Q: How does a small protein cover greasy side chains while also satisfying the charged and polar groups scattered among them? That is the problem at this site on FtsE, a cell division ATP-binding protein from the Bacteroidota/Chlorobiota group.

The target sequence is MSLRTGDFCYLLGPTGSGKSSILKLFYRAVKPTKGEVKLHGETIQTLPNRKTPYIRRQIGVVFQDFQLLQDRNVFENIAFALRVTDTPSSKIEGRVKHLLDLVGLSHKKKESVHVLSGGEQQRISIARALANAPDVLLADEPTGNLDPGASTTIMELLHQINREQNVTTLMVTHDHSLVKRYPGKRLELKDGTLYDPSITPTQRLSSI

The starting minibinder is MKLEIYEKDDKLIIKIKNYELDVFKNEDGNLEGRIYKIKDGKKYYQGKFIYNDEDAVLKHIFLLIFEFQ

Modelled complex:
């Protein structure tokens, strides 16, 4: 799989049922077992698999689930992402205002996330993913919980960010209609095999 | 970066940098995560998340790994 600076790439797969191909590529040795982590009475220092390459690029991640602080407002949700990366407190307000402008939510910065539409919550998730100025945006079914109208606006926003911010974007989706409607490089994932349909239809990638 | 994940008192505890995420099933039967900043051995509440399922928790841990770089 080849990503170039400024590309908008789609990874097509049969489903995004919480077992995203992007997550598998980065966490090959980390496998959820019904969501349980074994406890044996002592604190265990757990690192990401050392044989999996550490990701040194600045990467922003957007999921189908919004992952918002439910008891905090719009501003506070984005500000939290800046605090966890040790952004100086004097710079947080200005950066949050910029991010809200970028995603078109400046007028709602004091709103509780509970009163927001799903599309508006996803705009906050996108703003959070952009907070640390990533080189790459990974979007895993970012419209999967949205109605068709909100899906259209989120796709337009993602393409606008890709174009205007020059952020390399990889979107995982099973929705072929979105890929047909919005331009980008296409890859497909079938039974764990990456497939590039720009190669002749009788060919397939020999390895994953 | 240090990442610790373990279970204690029916909670999943995720410690990453100077933060702790405690995930548990709340009184409504929903998966809830409470995130704290750790400073001088004390926990300072930062907010809460509500998860649809265990897969959402795992995705969130993945997201935190990227955010906390």
């Amino acid at each position: 799989m080849s990503l170039r600076t400024g590309d908008f790439c789609y990874l097509l797969g049969p489903t995004g049922s919480g077992k995203s191909s992007i997550l598998k590529l980065f966490y090959r040795a980390v496998k959820p077992t019904k969501g349980e982590v074994k406890l044996h009475g002592e604190t265990i220092q757990t690192l990401p698999n050392r044989k999996t390459p550490y990701i040194r690029r600045q990467i922003g991640v957007v999921f189908q689930d919004f992952q918002l602080l439910q008891d905090r407002n719009v501003f506070e949700n984005i500000a939290f992402a800046l605090r966890v990366t040790d952004t100086p407190s004097s710079k947080i307000e200005g950066r949050v205002k910029h991010l809200l402008d970028l995603v078109g939510l400046s007028h709602k910065k004091k709103e509780s996330v509970h009163v927001l539409s799903g599309g508006e919550q996803q705009r906050i998730s996108i703003a959070r993913a952009l907070a640390n100025a990533p080189d790459v945006l990974l979007a895993d079914e970012p419209t999967g919980n949205l109605d068709p109208g909100a899906s259209t606006t989120i796709m337009e926003l993602l393409h606008q960010i890709n174009r205007e911010q020059n952020v390399t974007t990889l979107m995982v989706t099973h929705d072929h209609s979105l890929v047909k409607r919005y331009p980008g490089k296409r890859l497909e994932l079938k039974d764990g095999t990456l497939y590039d349909p720009s190669i002749t239809p009788t060919q397939r990638l020999s390895s994953i | 970066m240090k990442l610790e994940i373990y279970e204690k008192d029916d909670k999943l505890i995720i410690k990453i940098k100077n933060y702790e995420l405690d995930v548990f099933k709340n009184e409504d039967g929903n998966l809830e995560g409470r995130i704290y900043k750790i400073k001088d051995g004390k926990k300072y509440y930062q907010g809460k998340f509500i998860y649809n399922d265990e897969d959402a928790v795992l995705k969130h841990i993945f997201l935190l790994i990227f955010e906390f770089q």

A: The binder's helix lies across target L23, F26, V61 and F63, while its fifth strand makes backbone hydrogen bonds with the target loop from Q70 to R72. Every structure and binding effect here is a prediction model's presumably sensible estimate, and none is measured. Each mutant is compared with the reference, meaning the best design so far.

Q: What happens with the binder swaps E7K and I65Y together?

A: The pair is predicted to improve binding, and this mutant becomes the reference. Position 7, on the first strand, trades contact with target L39 for G41, while helix position 65 has no steady partner before or after. The binder shifts, bringing its L63 against target V61 and taking its Y51 off target Q67. Neither swap can be credited alone.

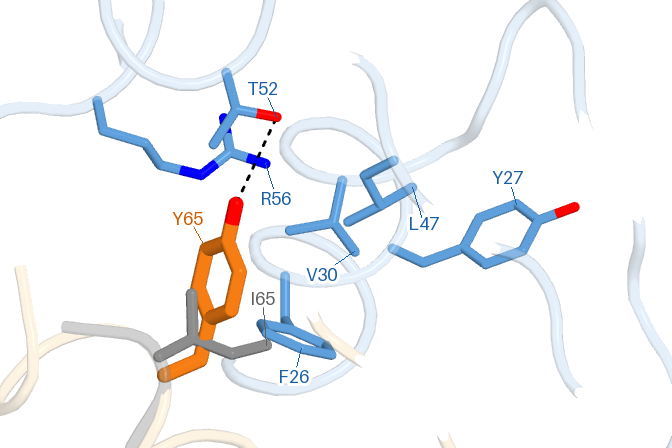
I65Y near target F26, Y27 and V30, with the old side chain gray, the new one orange and target residues blue. Here and below, any dashes link polar atoms that lie close in one sampled model; the discussion ignores those that don't recur across predictions.

Q: What about F66R, in the helix?

A: It is predicted to impair binding. The phenylalanine rests against target F26 and I59, whereas arginine hydrogen-bonds to the backbone of target R57. The pose moves and binder K59 gains a salt bridge to target D140, but bringing a charge to a nonpolar patch may cost more than these bonds return.

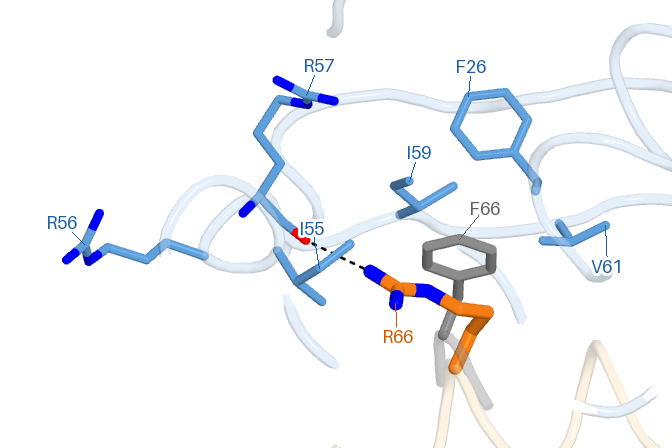
F66R with target F26, R57, I59 and V61.

Q: And K59P combined with E67R?

A: The predicted effect is strongly negative. Position 59 loses target F63, and position 67 leaves target R128 for Q58. Despite some new contacts in the shifted pose, binder A56 loses its hydrogen bond to target Q67, and binder F66 leaves target F26 and I59. Proline may distort the helix and arginine may repel target R128, though their shares cannot be separated.

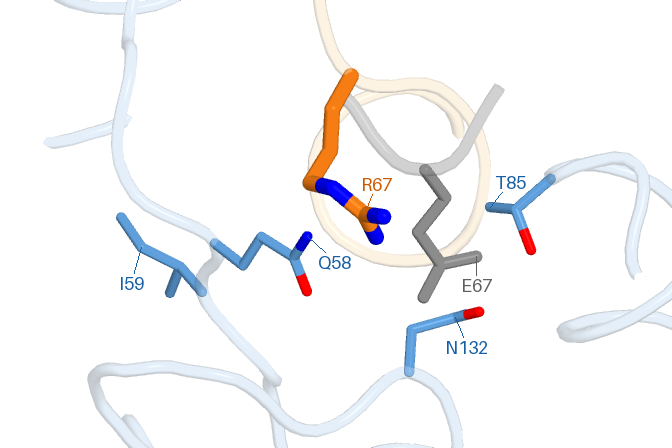
E67R near target Q58, T85 and N132, with the old binder laid onto the new pose.

Q: How does K48V fare on the fifth strand?

A: It is predicted to be tolerated, with no gain, so the reference keeps lysine. Valine preserves the hydrogen bonds to target Q70 and D71 and still leans on D71. Those bonds use the binder's backbone, which probably explains why the side chain can change.

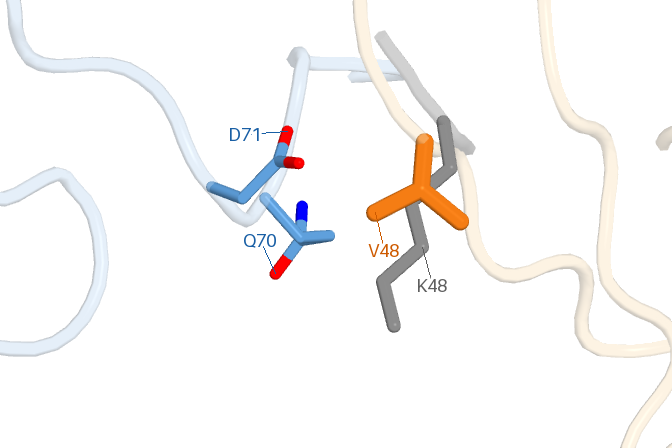
K48V beside target Q70 and D71.

Q: What does E67L do?

A: The predicted effect is neutral, and the swap is not kept. Glutamate lies against target R128; leucine instead meets target A81, V84 and T85, while binder L63 picks up the contact with R128. One set of contacts seems to substitute for the other.

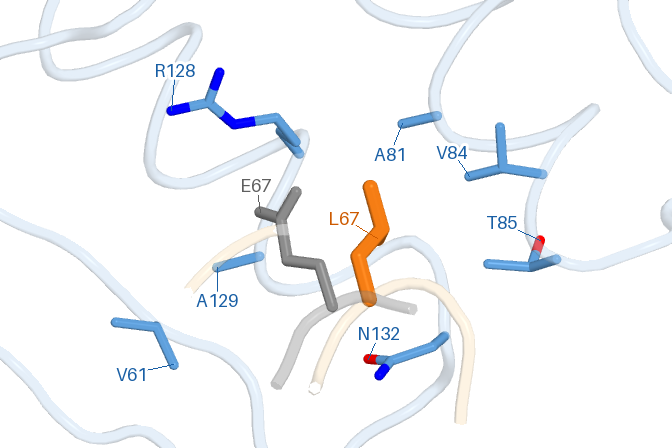
E67L among target A81, V84, T85 and R128.

Q: And E4Q, on the first strand?

A: It is predicted to be harmless, but brings no benefit and is left behind. Glutamine sits more closely against target T46, which glutamate only grazes. Neither that contact nor the lost charge appears to matter much.

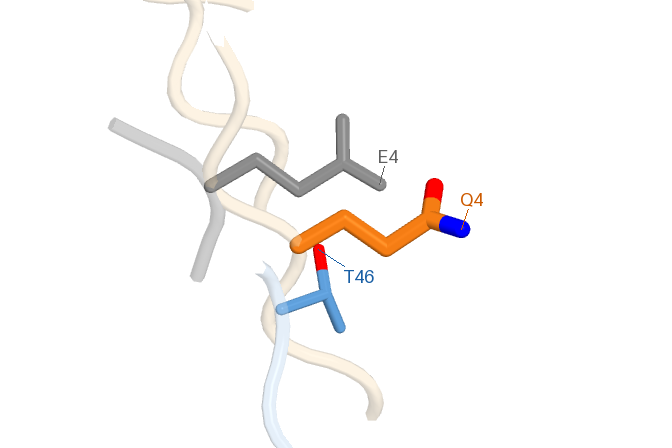
E4Q next to target T46.

Q: What comes of adding a hydroxyl with F68Y?

A: This swap is predicted to be harmful. Phenylalanine, at the end of the helix, touches target F80 and V84. Tyrosine keeps only V84, and binder L63 loses target V61. A polar hydroxyl may be a poor match for this greasy surface.

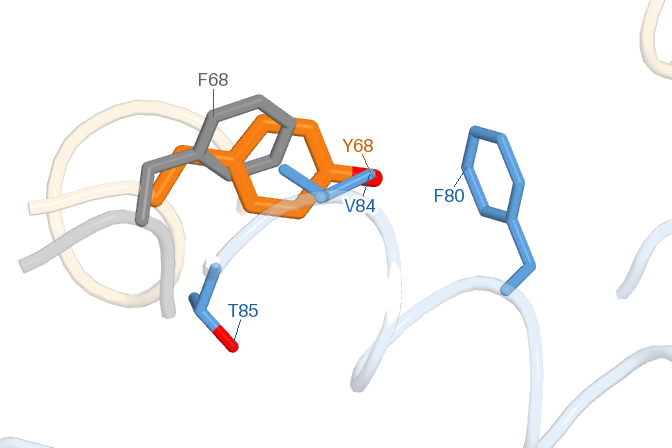
F68Y with target F80, V84 and T85.

Q: What if I5V comes with F68N?

A: Together they are predicted to impair binding. On the first strand, valine loses isoleucine's faint contacts with target K38, T43 and I44. Asparagine gives up target F80 and only brushes V84, although binder F62 gains target Y27. Lost nonpolar surface at position 68 is a plausible cause, but I5V may contribute.

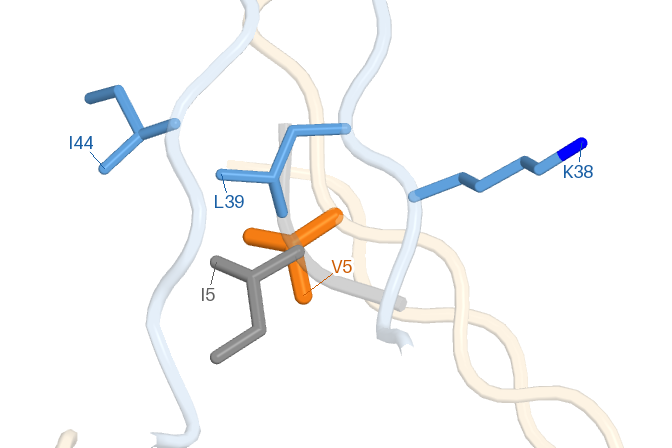
I5V near target K38, L39 and I44.

Q: How does H60N turn out?

A: It is predicted to be advantageous, and joins E7K and I65Y in the new reference. Histidine at this helix position simply rests against target Q67, while asparagine keeps that contact and adds a hydrogen bond. The pose adjusts so that binder L63 also reaches Q67. A compact amide, able both to donate and to accept hydrogen bonds, seems well suited to this glutamine.

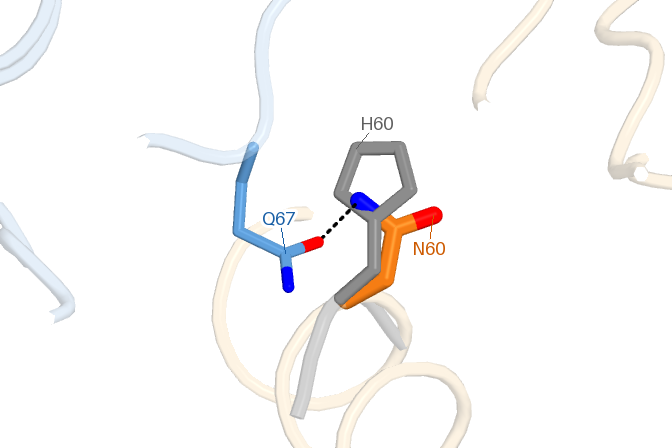
H60N beside target Q67.

Q: What is the effect of K59Y?

A: The predicted effect is negative. Lysine lies against target F63. Tyrosine retains that, adds contacts with target K19 and L23, and hydrogen-bonds to the K19 backbone. These richer contacts do not explain the result; losing lysine's charge or flexibility might.

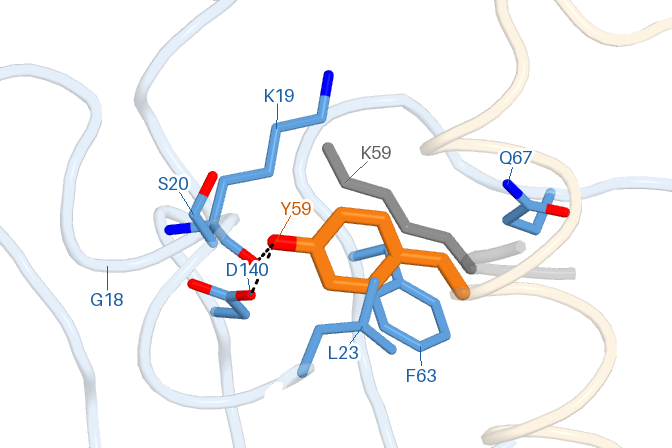
K59Y among target K19, L23, F63 and D140.

Q: And Y6F together with L58M?

A: The pair is predicted to be tolerated, leaving the reference unchanged. Strand position 6 goes from no steady contact to a light touch on target V37. In the helix, leucine only skims target L23, whereas methionine settles against L23, F26, Y27 and I44. Binder K59 and N60 also gain contacts, but binder F66 loses target F26, so the changes may offset each other.

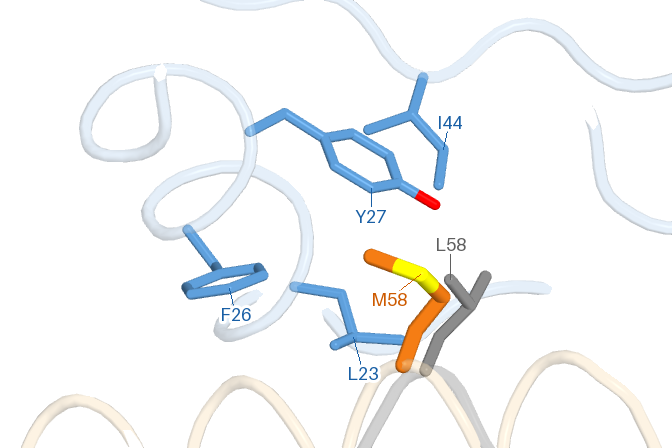
L58M with target L23, F26, Y27 and I44.

Q: What about Y45L with E67D?

A: This mutant is predicted to be severely damaging. On the fifth strand, tyrosine lies against target D71 and hydrogen-bonds to it, while leucine merely grazes target R72. In the current reference, binder E67 contacts target A81 and forms a salt bridge with target R128. Aspartate has the same charge but a shorter reach, and makes only glancing contacts. The binder shifts, bringing its E54 to target L39 and H40. Either lost polar anchor could drive the decline.

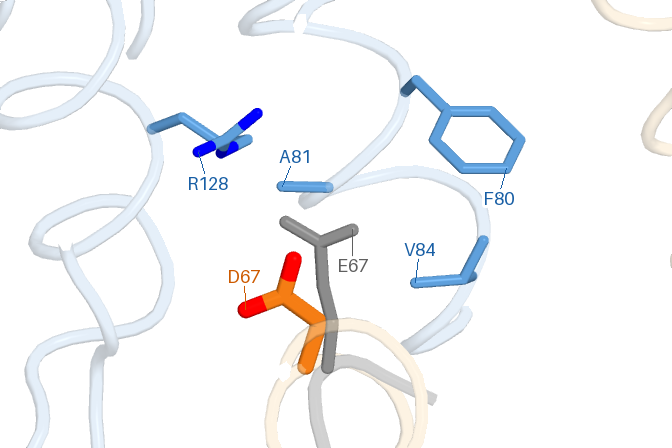
E67D near target A81, V84 and R128.

Q: What does L58M do by itself?

A: Alone, it is predicted to leave binding about the same, and it is not adopted. Methionine meets target Y27 in place of leucine's slight contact with target L23. Reaching further over this patch seems to offer little.

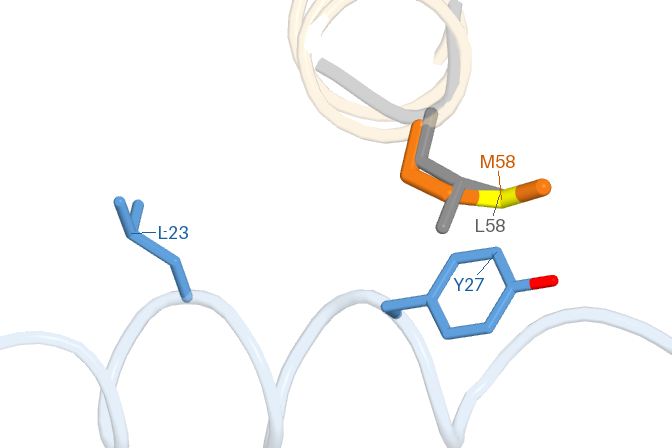
L58M beside target L23 and Y27.

Q: What happens when F66A removes the ring?

A: The swap is predicted to be harmless, though the reference keeps phenylalanine. The ring contacts target F26, I59 and V61, and alanine scarcely reaches the latter two. The pose shifts, and binder E67 loses target A81. Since the ring appears dispensable, the trouble with F66R more likely comes from what arginine introduces.

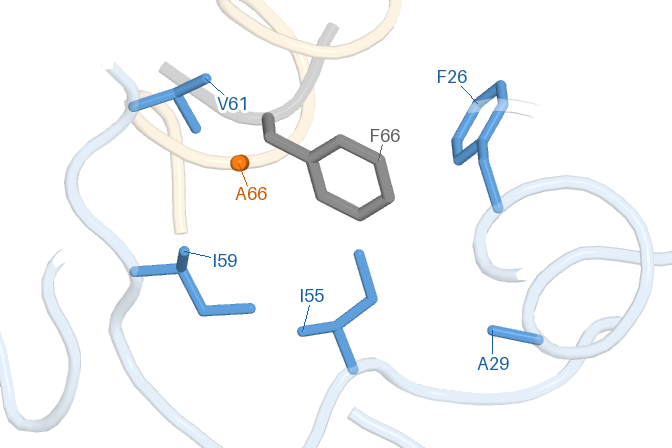
F66A with target F26, I59 and V61.

Q: And L63P?

A: It is predicted to impair binding greatly. Leucine sits among target V61, F63, Q67 and R128, of which proline retains only V61. As the pose moves, binder Y65, F66 and E67 lose target V30, F26 and A81 respectively, and new contacts elsewhere do not compensate. Proline lacks the backbone NH that a helix uses for hydrogen bonding, so the harm probably extends beyond the missing leucine.

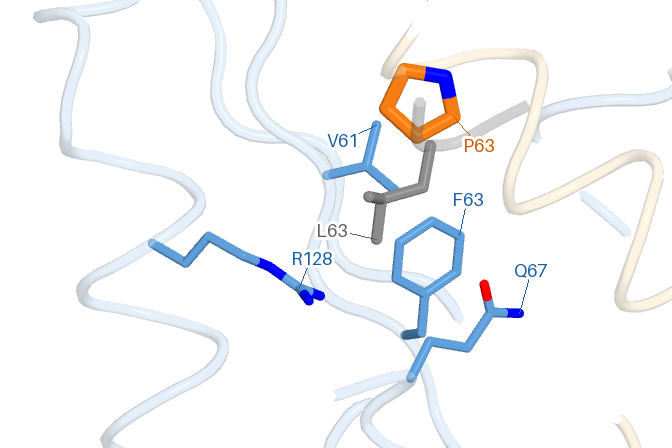
L63P among target V61, F63, Q67 and R128.

Q: How does F68M compare with the reference?

A: It is predicted to be tolerated, without an advantage that would carry it forward. Methionine holds target V84 and lets go of target F80. Tyrosine does the same yet fares worse, so losing F80 cannot be the whole explanation there. Staying nonpolar seems to matter more than having a ring.

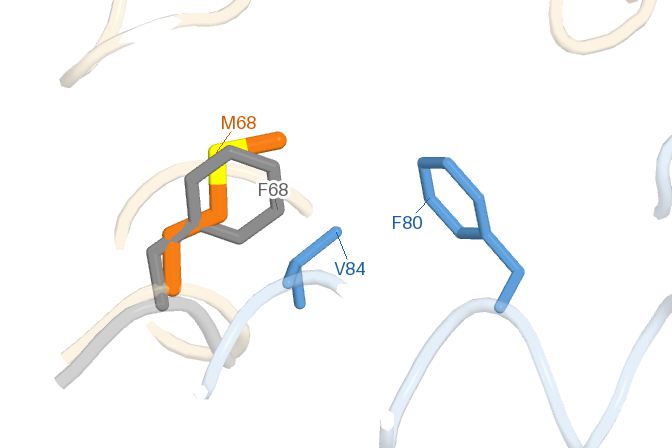
F68M next to target F80 and V84.

Q: What does K59L do?

A: Leucine here is predicted to be harmful. It keeps target F63 and adds target K19, I22 and L23, while binder D53 gains a salt bridge to K19. However, the shifted pose separates binder L63 from target V61 and Q67, and binder E67 from target A81. As with tyrosine, extra local contact accompanies a worse prediction, suggesting that a flexible, positive side chain suits this spot.

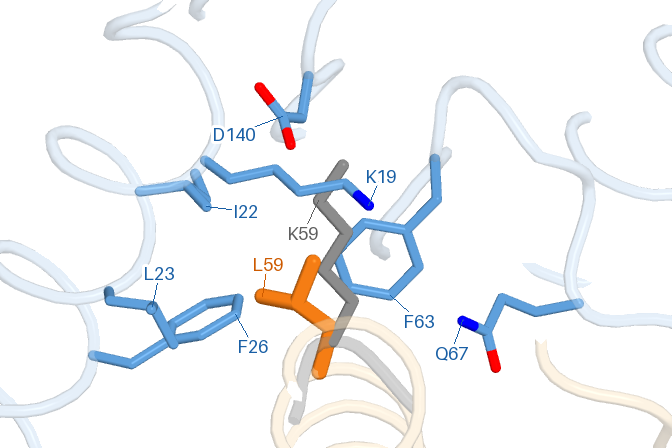
K59L with target K19, I22, L23 and F63.

Q: Which design comes out best overall?

A: The one carrying E7K, I65Y and H60N, which together are predicted to improve binding greatly over the start. Its interface is modelled with confidence, and in it binder Y65 rests against target F26 and V30.

Its sequence is MKLEIYKKDDKLIIKIKNYELDVFKNEDGNLEGRIYKIKDGKKYYQGKFIYNDEDAVLKNIFLLYFEFQ

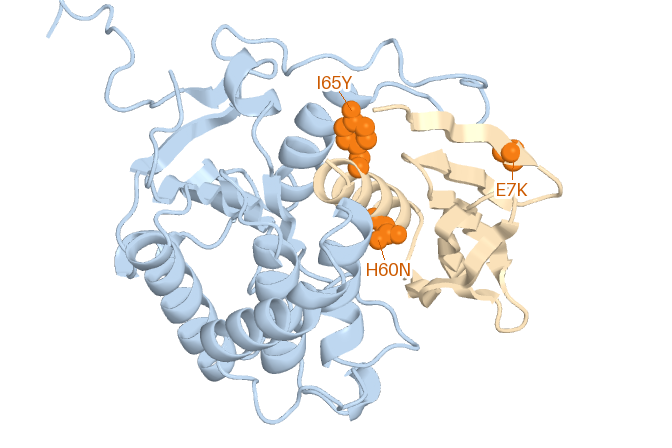
The whole final complex, with the target pale blue, the binder pale orange and the side chains from E7K, I65Y and H60N as orange spheres.

Q: So what does this target want from a binder?

A: The predictions favor an unbroken helix with nonpolar side chains, binder F62 and L63, over target V61 and F63. Beside them, they favor a small amide at binder position 60 for target Q67, and lysine at binder position 59. Position 68 does best with a nonpolar residue, phenylalanine or methionine, against target V84. Position 67 accepts either a glutamate that reaches target R128 or a leucine that covers the neighboring nonpolar surface.

The fifth strand supplies backbone hydrogen bonds to target Q70 through R72, with binder Y45 also bonding to target D71, although that tyrosine's contribution is never isolated. Binder positions 4, 48 and 58 show some freedom, and position 66 can shrink to alanine.

Within the binder, the predictions disfavor proline in the helix, arginine at 66, polar groups at 68, and tyrosine or leucine at 59, as well as Y45L combined with E67D. Added contact alone is a poor guide here: the one swap predicted to be helpful by itself makes a side chain smaller and gives it a hydrogen-bonding partner.